# Editing a minibinder against a Microbacterium MarR family protein

The target was a MarR family protein from Microbacterium.

Target sequence: MPRRVDHDADPAQLAFSATLRSSTMTSLMTLVQVWTSEDFQASMAVRAGVRIQSRDIPALLLLGLNGPMRPSELALALRVSGGTVSKIADRLVLGGFAARVAVATDARASRIALTRDGVAAATALFDEGERILAGLLDDWKPEELHSFSTMLGRVVDRVSAGPPE

Starting minibinder sequence: SEEEFERIYREFIRSVAREFREFARDVRRVEREAAAAAASGDEDEEEIAARTRRRIGMYGMLLLHRLRPVVREYQRRMAEAAA

A model of the two together, with the target as the first chain:
Amino acid sequence: MPRRVDHDADPAQLAFSATLRSSTMTSLMTLVQVWTSEDFQASMAVRAGVRIQSRDIPALLLLGLNGPMRPSELALALRVSGGTVSKIADRLVLGGFAARVAVATDARASRIALTRDGVAAATALFDEGERILAGLLDDWKPEELHSFSTMLGRVVDRVSAGPPE
Amino acid sequence: SEEEFERIYREFIRSVAREFREFARDVRRVEREAAAAAASGDEDEEEIAARTRRRIGMYGMLLLHRLRPVVREYQRRMAEAAA
């Protein structure tokens, strides 16, 4: 919980500093921003040998995790509009990563499914992400790794139970 | 105003918590599926564990992507409130 500074300075700057004073929150936001930045994702895709736009990677990963999905299911899971998911699917199909698959008994029903190349691309992107993470942590002592994993797990557990109101 | 900054922060925290709850739910499901696969005895346990670790890691990558718009919106609103 942020604590307000009791000064009559610029209230906006003081409130902003108070909400970001925690080094943990700043580190979390920085990690998200860096990892998901266009430059970082493009570099990761190049190193993984995958020609994909960064904005399409979440759909690729989700289809790899869940298998074939209806466009509406994918849109809901990605938190985007039906029009946006249609454009994402079109790009994945054009790139050879996905195909639209009709249900054999109902041609009007369709799902978006990864091709073999799509599965390989999702796997390669994951492997590259794991390789980067391993490199970032390779000089950590075993105690540090254990402590970090334990404390992060406690945060996940607390957030999953719902924060106190 | 002070109230506006506090409201923006609380909304940000709620959004982050929502994304973490989705991630935790996905992890629990993957872990249950791994336990069921192990109980069936049809697969090598080491292969089950490797697949499970991969799937959890992929959900972790998805979590980061889902958090990006949450962080961007927070920063945008804080910058606007500070102007």

All structures and changes in binding described here were computed, not measured.

## Step 1: p.Gln75Arg and p.Ala82Glu

In the binder's second helix, Gln75 donated or accepted a hydrogen bond with target Gln33, while Ala82 had no steady contact. Next to the starting design, the variant was predicted to bind about equally well.

Arg75 rested against target Gln33 without the hydrogen bond, and Glu82 stayed off the target, suggesting that the bond was replaceable. The starting sequence remained the working design.

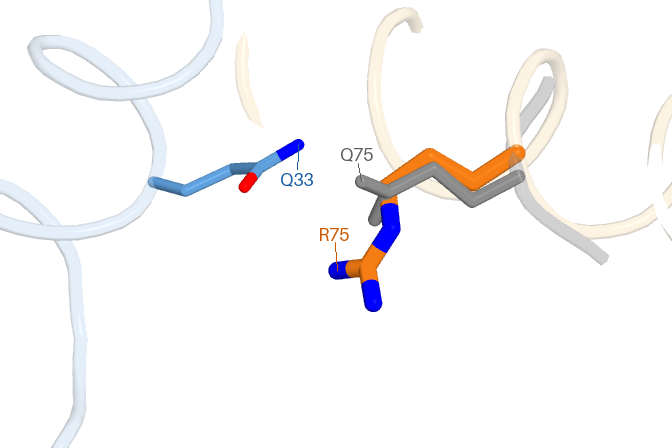
The p.Gln75Arg edit beside target Gln33, with the old side chain gray, the new one orange and target residues blue. These views use one predicted model apiece and draw its polar contacts as dashes; the text goes by what most predictions agree on, which may be fewer bonds.

## Step 2: p.Ile13Met and p.Arg54Glu

Binder Ile13, in the first helix, grazed target Met25, and binder Arg54, in the second, lay against target Phe126. The computed result was a gain in binding over the working design.

Glu54 kept the Phe126 contact and also packed against and hydrogen-bonded to target Thr123, whose hydroxyl suits a carboxylate. Met13 only brushed target Met25 and Pro163, while binder Met58 reached target Ala122. The new hydrogen bond was a plausible cause, though the edits were not tested separately. Both were carried forward.

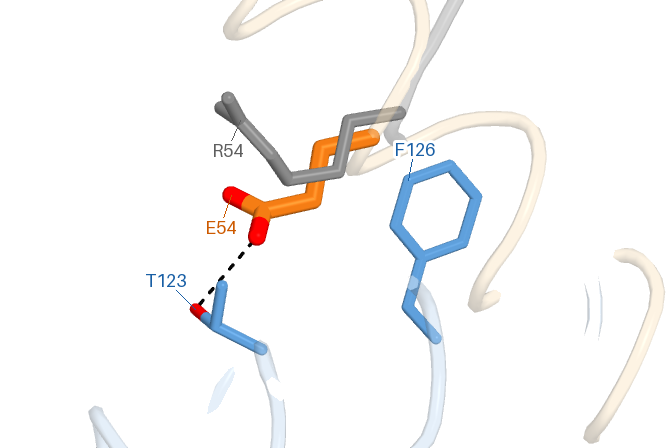
The p.Arg54Glu edit with target Thr123 and Phe126.

## Step 3: p.His65Phe

Binder His65, midway along the second helix, touched target Thr36, Gln41 and Pro58 and hydrogen-bonded to Gln41. The edit left the predicted hold on the target looser than the working design's.

Phe65 kept those neighbors and added target Ile57, but its ring could not form the hydrogen bond. Binder Arg68 also lost its bond to the backbone of target Gln33. Extra nonpolar contact apparently did not repay these polar losses, and His65 stayed.

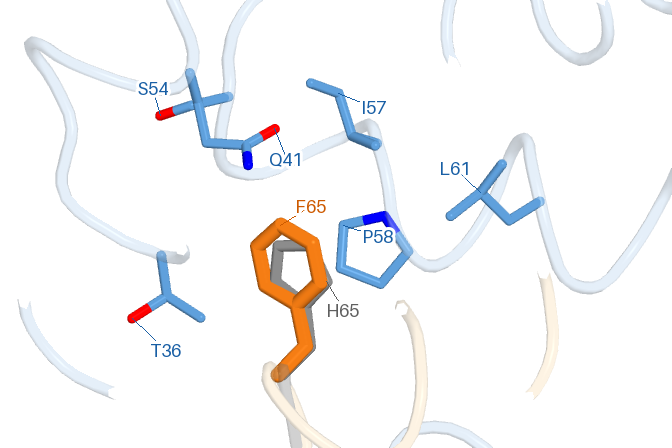
The p.His65Phe edit among target Thr36, Gln41, Ile57 and Pro58.

## Step 4: p.His65Met

This edit put a flexible thioether chain in place of the same histidine, which sat between target Thr36, Gln41 and Pro58. The variant was predicted to perform far worse than the working design.

No reliable bound arrangement emerged, so its contacts could not be read. Methionine lacks both the flat ring and the polar nitrogens of histidine, which may explain why it fared worse than phenylalanine. The edit was dropped.

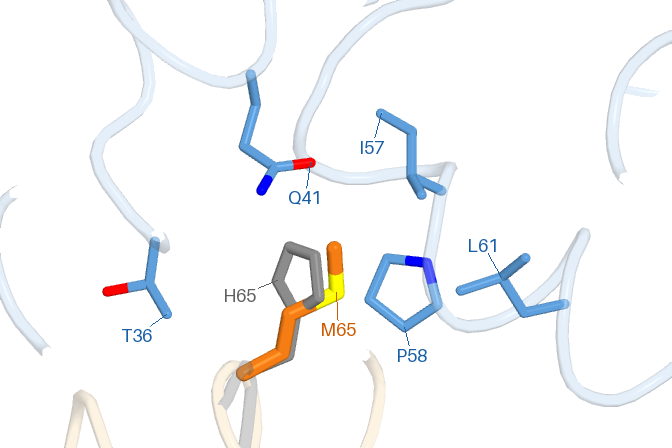
The p.His65Met edit near target Thr36, Gln41 and Pro58.

## Step 5: p.Glu54Tyr

Binder Glu54 hydrogen-bonded to target Thr123 and packed against both it and Phe126. Next to the working design, the tyrosine variant bound worse in the prediction.

Tyr54 touched both residues but made no hydrogen bond. This suggested that the polar link to Thr123 was worth more than an aromatic ring beside Phe126. Glu54 was retained.

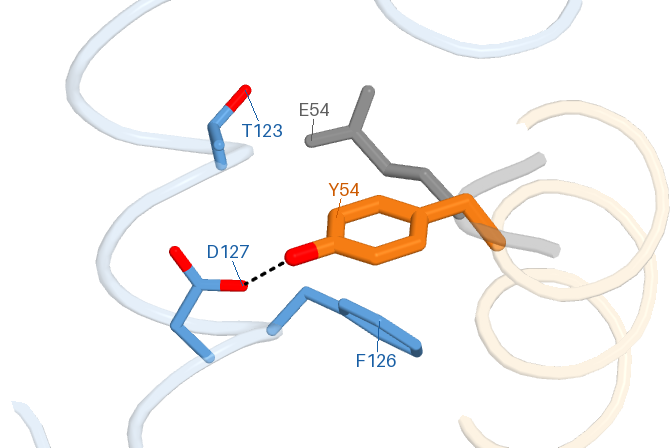
The p.Glu54Tyr edit with target Thr123, Phe126 and Asp127.

## Step 6: p.His65Gly and p.Gln75Ser

Both edits shortened hydrogen-bonding side chains on the binder's second helix: His65 was bonded to target Gln41, and Gln75 to target Gln33. The modelled result was a large loss of binding relative to the working design.

The complex could not be placed with confidence. Glycine removes the side chain and tends to destabilize helices, and the earlier histidine replacements made it the likelier cause, although serine may have contributed. Neither edit was kept.

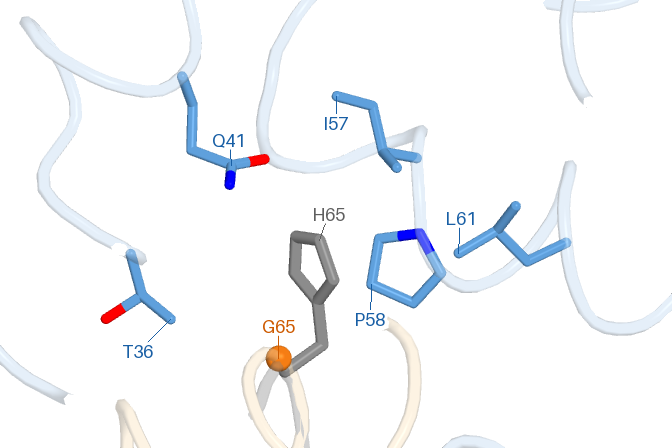
The p.His65Gly edit near target Thr36, Gln41 and Pro58.

## Step 7: p.Arg14Leu

Binder Arg14, in the first helix, leaned on Pro163 near the target's C-terminus. The edit left the predicted hold about as it was.

Leu14 touched the same proline, implying that this contact did not need a positive charge. The working design was unchanged.

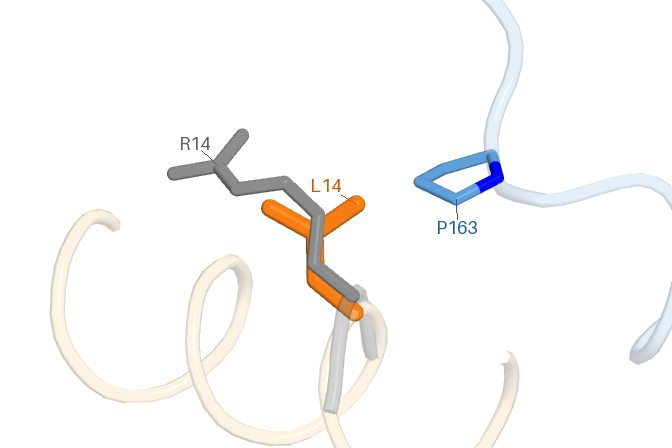
The p.Arg14Leu edit beside target Pro163.

## Step 8: p.Met58Asn

Binder Met58, in the second helix, filled a nonpolar patch formed by target Leu65, Ala122 and Phe126. The variant was predicted to perform on par with the working design.

The shorter, polar Asn58 kept only the Leu65 contact, while binder Met61 gained one with target Trp35. That may have compensated, or the lost packing may have mattered little. Met58 stayed.

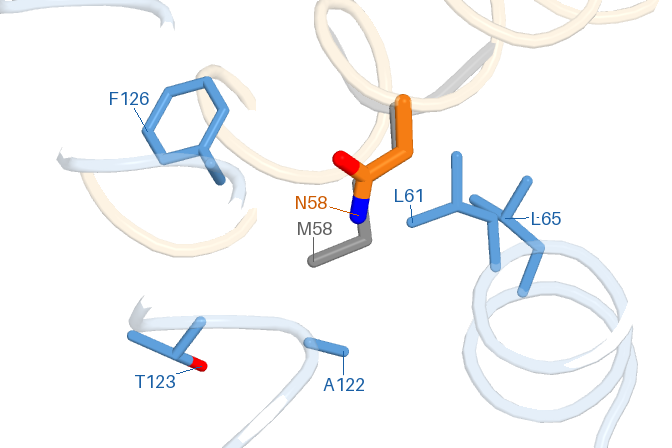
The p.Met58Asn edit among target Leu61, Leu65, Ala122 and Phe126.

## Step 9: p.Met58Tyr

Here a large, rigid ring replaced the same methionine against target Leu65, Ala122 and Phe126. Next to the working design, this variant was predicted to bind far worse.

The model gave no trustworthy placement of the binder. Since the smaller asparagine had been tolerated, the likely problem was a lack of room for tyrosine. The edit was discarded.

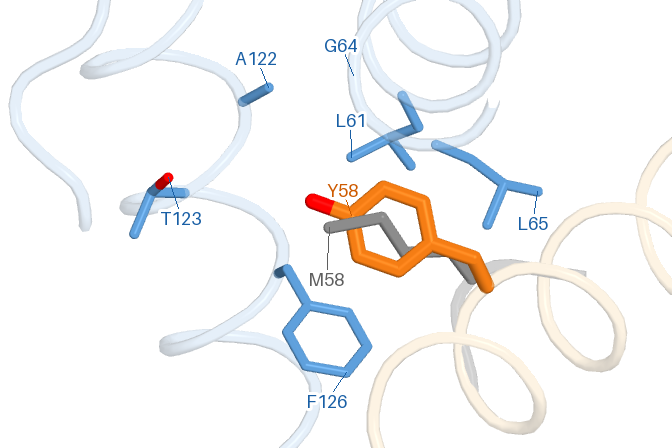
The p.Met58Tyr edit among target Leu61, Gly64, Leu65, Ala122 and Phe126.

## Step 10: p.Met13Arg and p.Leu64Ile

Binder Met13 lightly touched target Met25 and Pro163, and binder Leu64 packed against target Trp35. The computed result was a large loss relative to the working design.

Arg13 had no steady contact, while Ile64 still met Trp35. Elsewhere, binder Glu6 formed a salt bridge with target Arg21, binder Tyr9 reached target Leu20, and binder His65 reached target Ile57. These contacts did not explain so large a loss. A charge near nonpolar residues or a beta-branched side chain in the helix could have been responsible, and neither edit was kept.

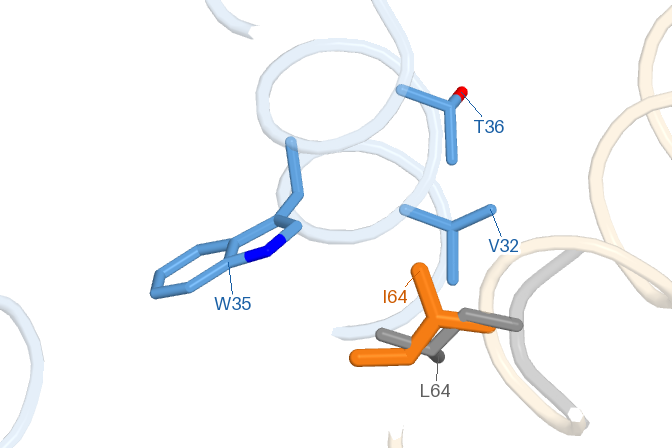
The p.Leu64Ile edit with target Val32, Trp35 and Thr36.

## Step 11: p.Tyr59His

Binder Tyr59, in the second helix, lay against target Leu65 and hydrogen-bonded to target Asn66. The edit left the expected hold on the target essentially unchanged.

His59 preserved the packing without the hydrogen bond, so a ring against Leu65 seemed sufficient. The working design kept Tyr59.

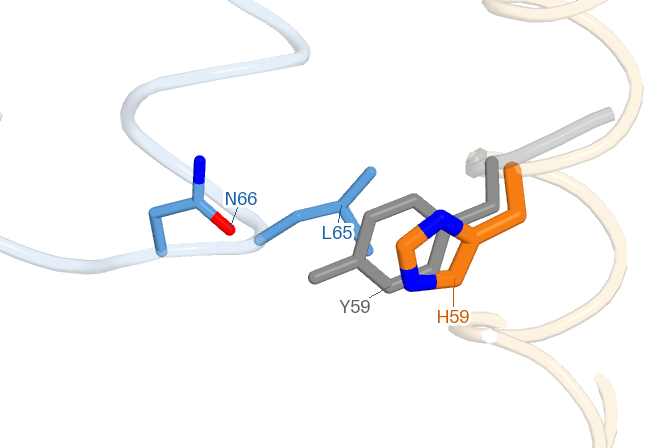
The p.Tyr59His edit beside target Leu65 and Asn66.

## Step 12: p.Ala17Arg and p.Leu67Pro

Binder Ala17, in the first helix, skimmed target Val159, Gly162 and Pro163, and binder Leu67, in the second, packed against target Val32. The variant performed far worse than the working design in the prediction.

No dependable complex was obtained. Proline lacks the backbone NH that a helix needs, and arginine may have been too large for the alanine's space, so either could have been the cause. Both were dropped.

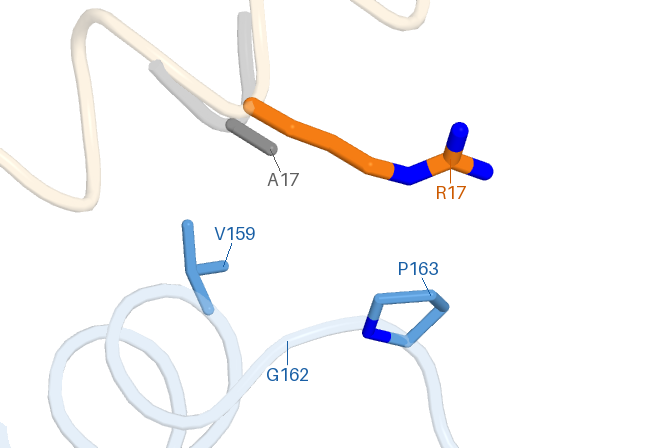
The p.Ala17Arg edit near target Val159, Gly162 and Pro163.

## Step 13: p.Arg14Tyr and p.Arg21Asp

On the binder's first helix, Arg14 touched target Pro163 and Arg21 touched target Ser160. Next to the working design, the variant was predicted to bind worse.

Tyr14 stayed on the proline, but Asp21 had no steady partner. Binder Ala17 now met Ser160, and binder Glu6 formed a salt bridge with the target's own Arg21. Aspartate's negative charge or poor helix propensity may have hurt, though tyrosine could not be excluded. Neither edit was adopted.

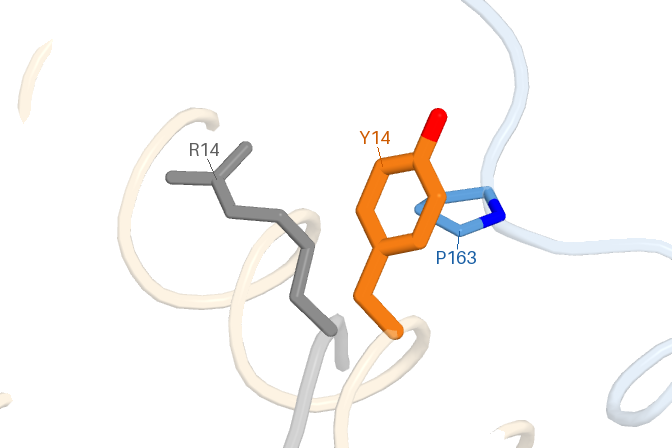
The p.Arg14Tyr edit beside target Pro163.

## Step 14: p.Val71Ile

In the working design, binder Val71 packed against Met29 and Gln33 on one target helix. The predicted result was a gain in binding.

Ile71 kept both contacts and also reached target Val32, its extra carbon probably filling nonpolar space. The gain came even though binder Glu54 now lay near the like-charged target Asp127. This variant became the working design.

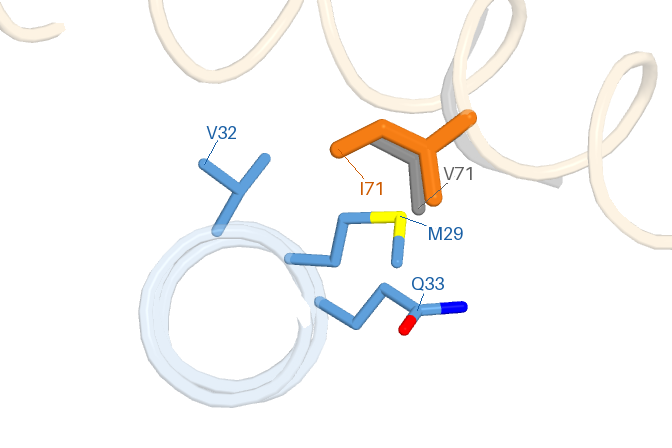
The p.Val71Ile edit against target Met29, Val32 and Gln33.

## Step 15: p.Glu22Arg and p.Arg68Gly

Binder Glu22 formed a salt bridge with target Arg79. Binder Arg68 packed against target Thr36 and hydrogen-bonded to it and to the backbone of target Gln33. The edits left the modelled hold looser than the working design's.

Arg22 set a positive charge beside Arg79, and Gly68 barely reached target Val32 and Thr36. Binder His65 gained target Ile57 but lost Thr36, binder Phe12 left target Met25, and binder Glu54 stopped packing on target Thr123. Repulsion and lost hydrogen bonds were both plausible causes, and neither edit was retained.

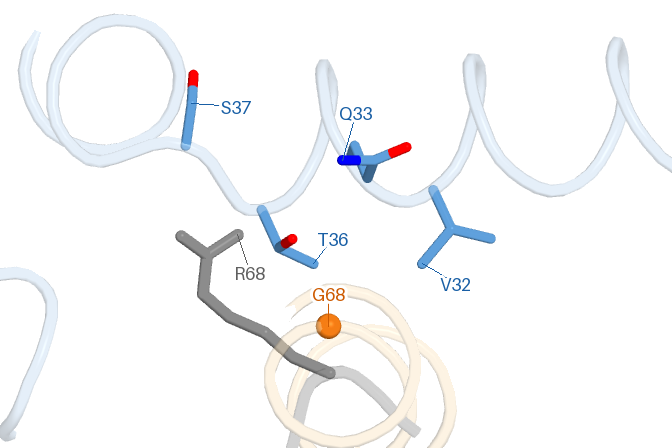
The p.Arg68Gly edit with target Val32, Gln33, Thr36 and Ser37.

## Step 16: p.Arg66Phe

Binder Arg66 hydrogen-bonded to the backbone of target Ala77 and sat close to the like-charged target Arg79. The variant was predicted to perform better than the working design.

Phe66 packed against target Leu78 and Arg79. Removing the repulsion and adding nonpolar contact probably outweighed the lost hydrogen bond. Binder Leu62 lost touch with target Leu65, as did binder His65 with target Thr36. The edit was carried forward.

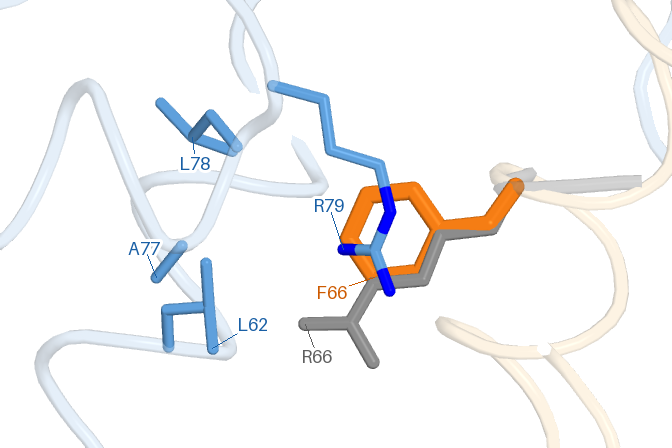
The p.Arg66Phe edit with target Ala77, Leu78 and Arg79.

## Step 17: p.Phe66Pro and p.Arg68Lys

Binder Phe66 rested on target Leu78 and Arg79, while binder Arg68 hydrogen-bonded to target Thr36 and the Gln33 backbone. Next to the working design, the variant was predicted to bind far worse.

Its position on the target was too uncertain to interpret. A mid-helix proline was the stronger suspect, although lysine also cannot reproduce arginine's spread of hydrogen bonds. Both edits were discarded.

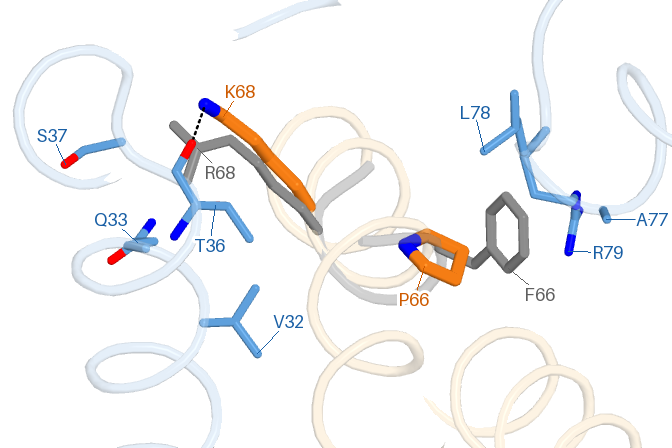
The p.Phe66Pro and p.Arg68Lys edits near target Gln33, Thr36, Leu78 and Arg79.

## Step 18: p.Arg21Thr and p.Phe66Trp

Binder Arg21 lay against target Ser160, and binder Phe66 against target Leu78 and Arg79. The computed result was rough parity with the working design.

Thr21 only grazed Ser160, while Trp66 kept the phenylalanine's partners and added target Ala77. Both edits may have been neutral, or their effects may have cancelled. The working design stood.

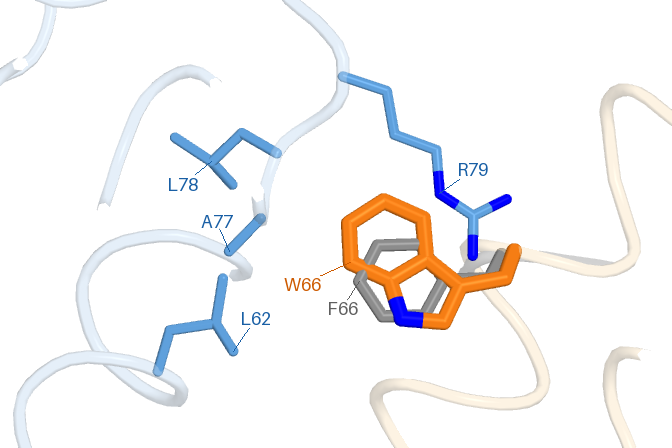
The p.Phe66Trp edit with target Ala77, Leu78 and Arg79.

## The final design

The best design came from step 16 and carried p.Ile13Met, p.Arg54Glu, p.Arg66Phe and p.Val71Ile. It was predicted to bind far better than the starting design, with a confidently modelled interface.

Final sequence: SEEEFERIYREFMRSVAREFREFARDVRRVEREAAAAAASGDEDEEEIAARTRERIGMYGMLLLHFLRPVIREYQRRMAEAAA

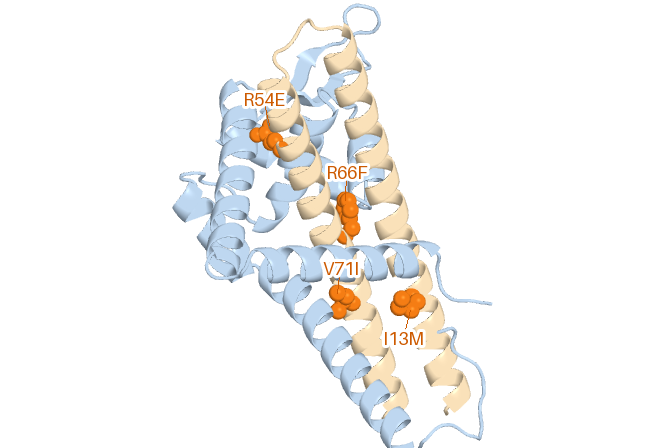
The final complex, with the target pale blue, the binder pale orange and side chains that differ from the start as orange spheres.

## What this target wants from a binder

The predictions favored an interface carried mainly by the binder's second helix. Its nonpolar Met58, Met61, Leu62, Leu64 and Leu67 covered target surface that included Val32, Trp35, Leu61, Leu65 and Phe126. Position 71 did best with isoleucine against target Met29, Val32 and Gln33, and position 66 with an uncharged aromatic ring against target Leu78 and Arg79. The first helix contributed Phe20 against target Val156 and Val159, and Glu19 paired with target Arg79.

Among polar binder residues, the predictions favored Glu54 bonded to target Thr123 and, less certainly, Arg68 bonded to target Thr36 and the Gln33 backbone. Histidine surpassed every replacement tried at position 65, although only its packing on target Pro58 remained in the final model. Binder positions 14, 59 and 75 each tolerated a substitution.

The predictions argued against a bulky ring at binder position 58 and positive charge near target Arg79. Proline or glycine in the second helix also looked unfavorable, though each was tried only alongside another edit.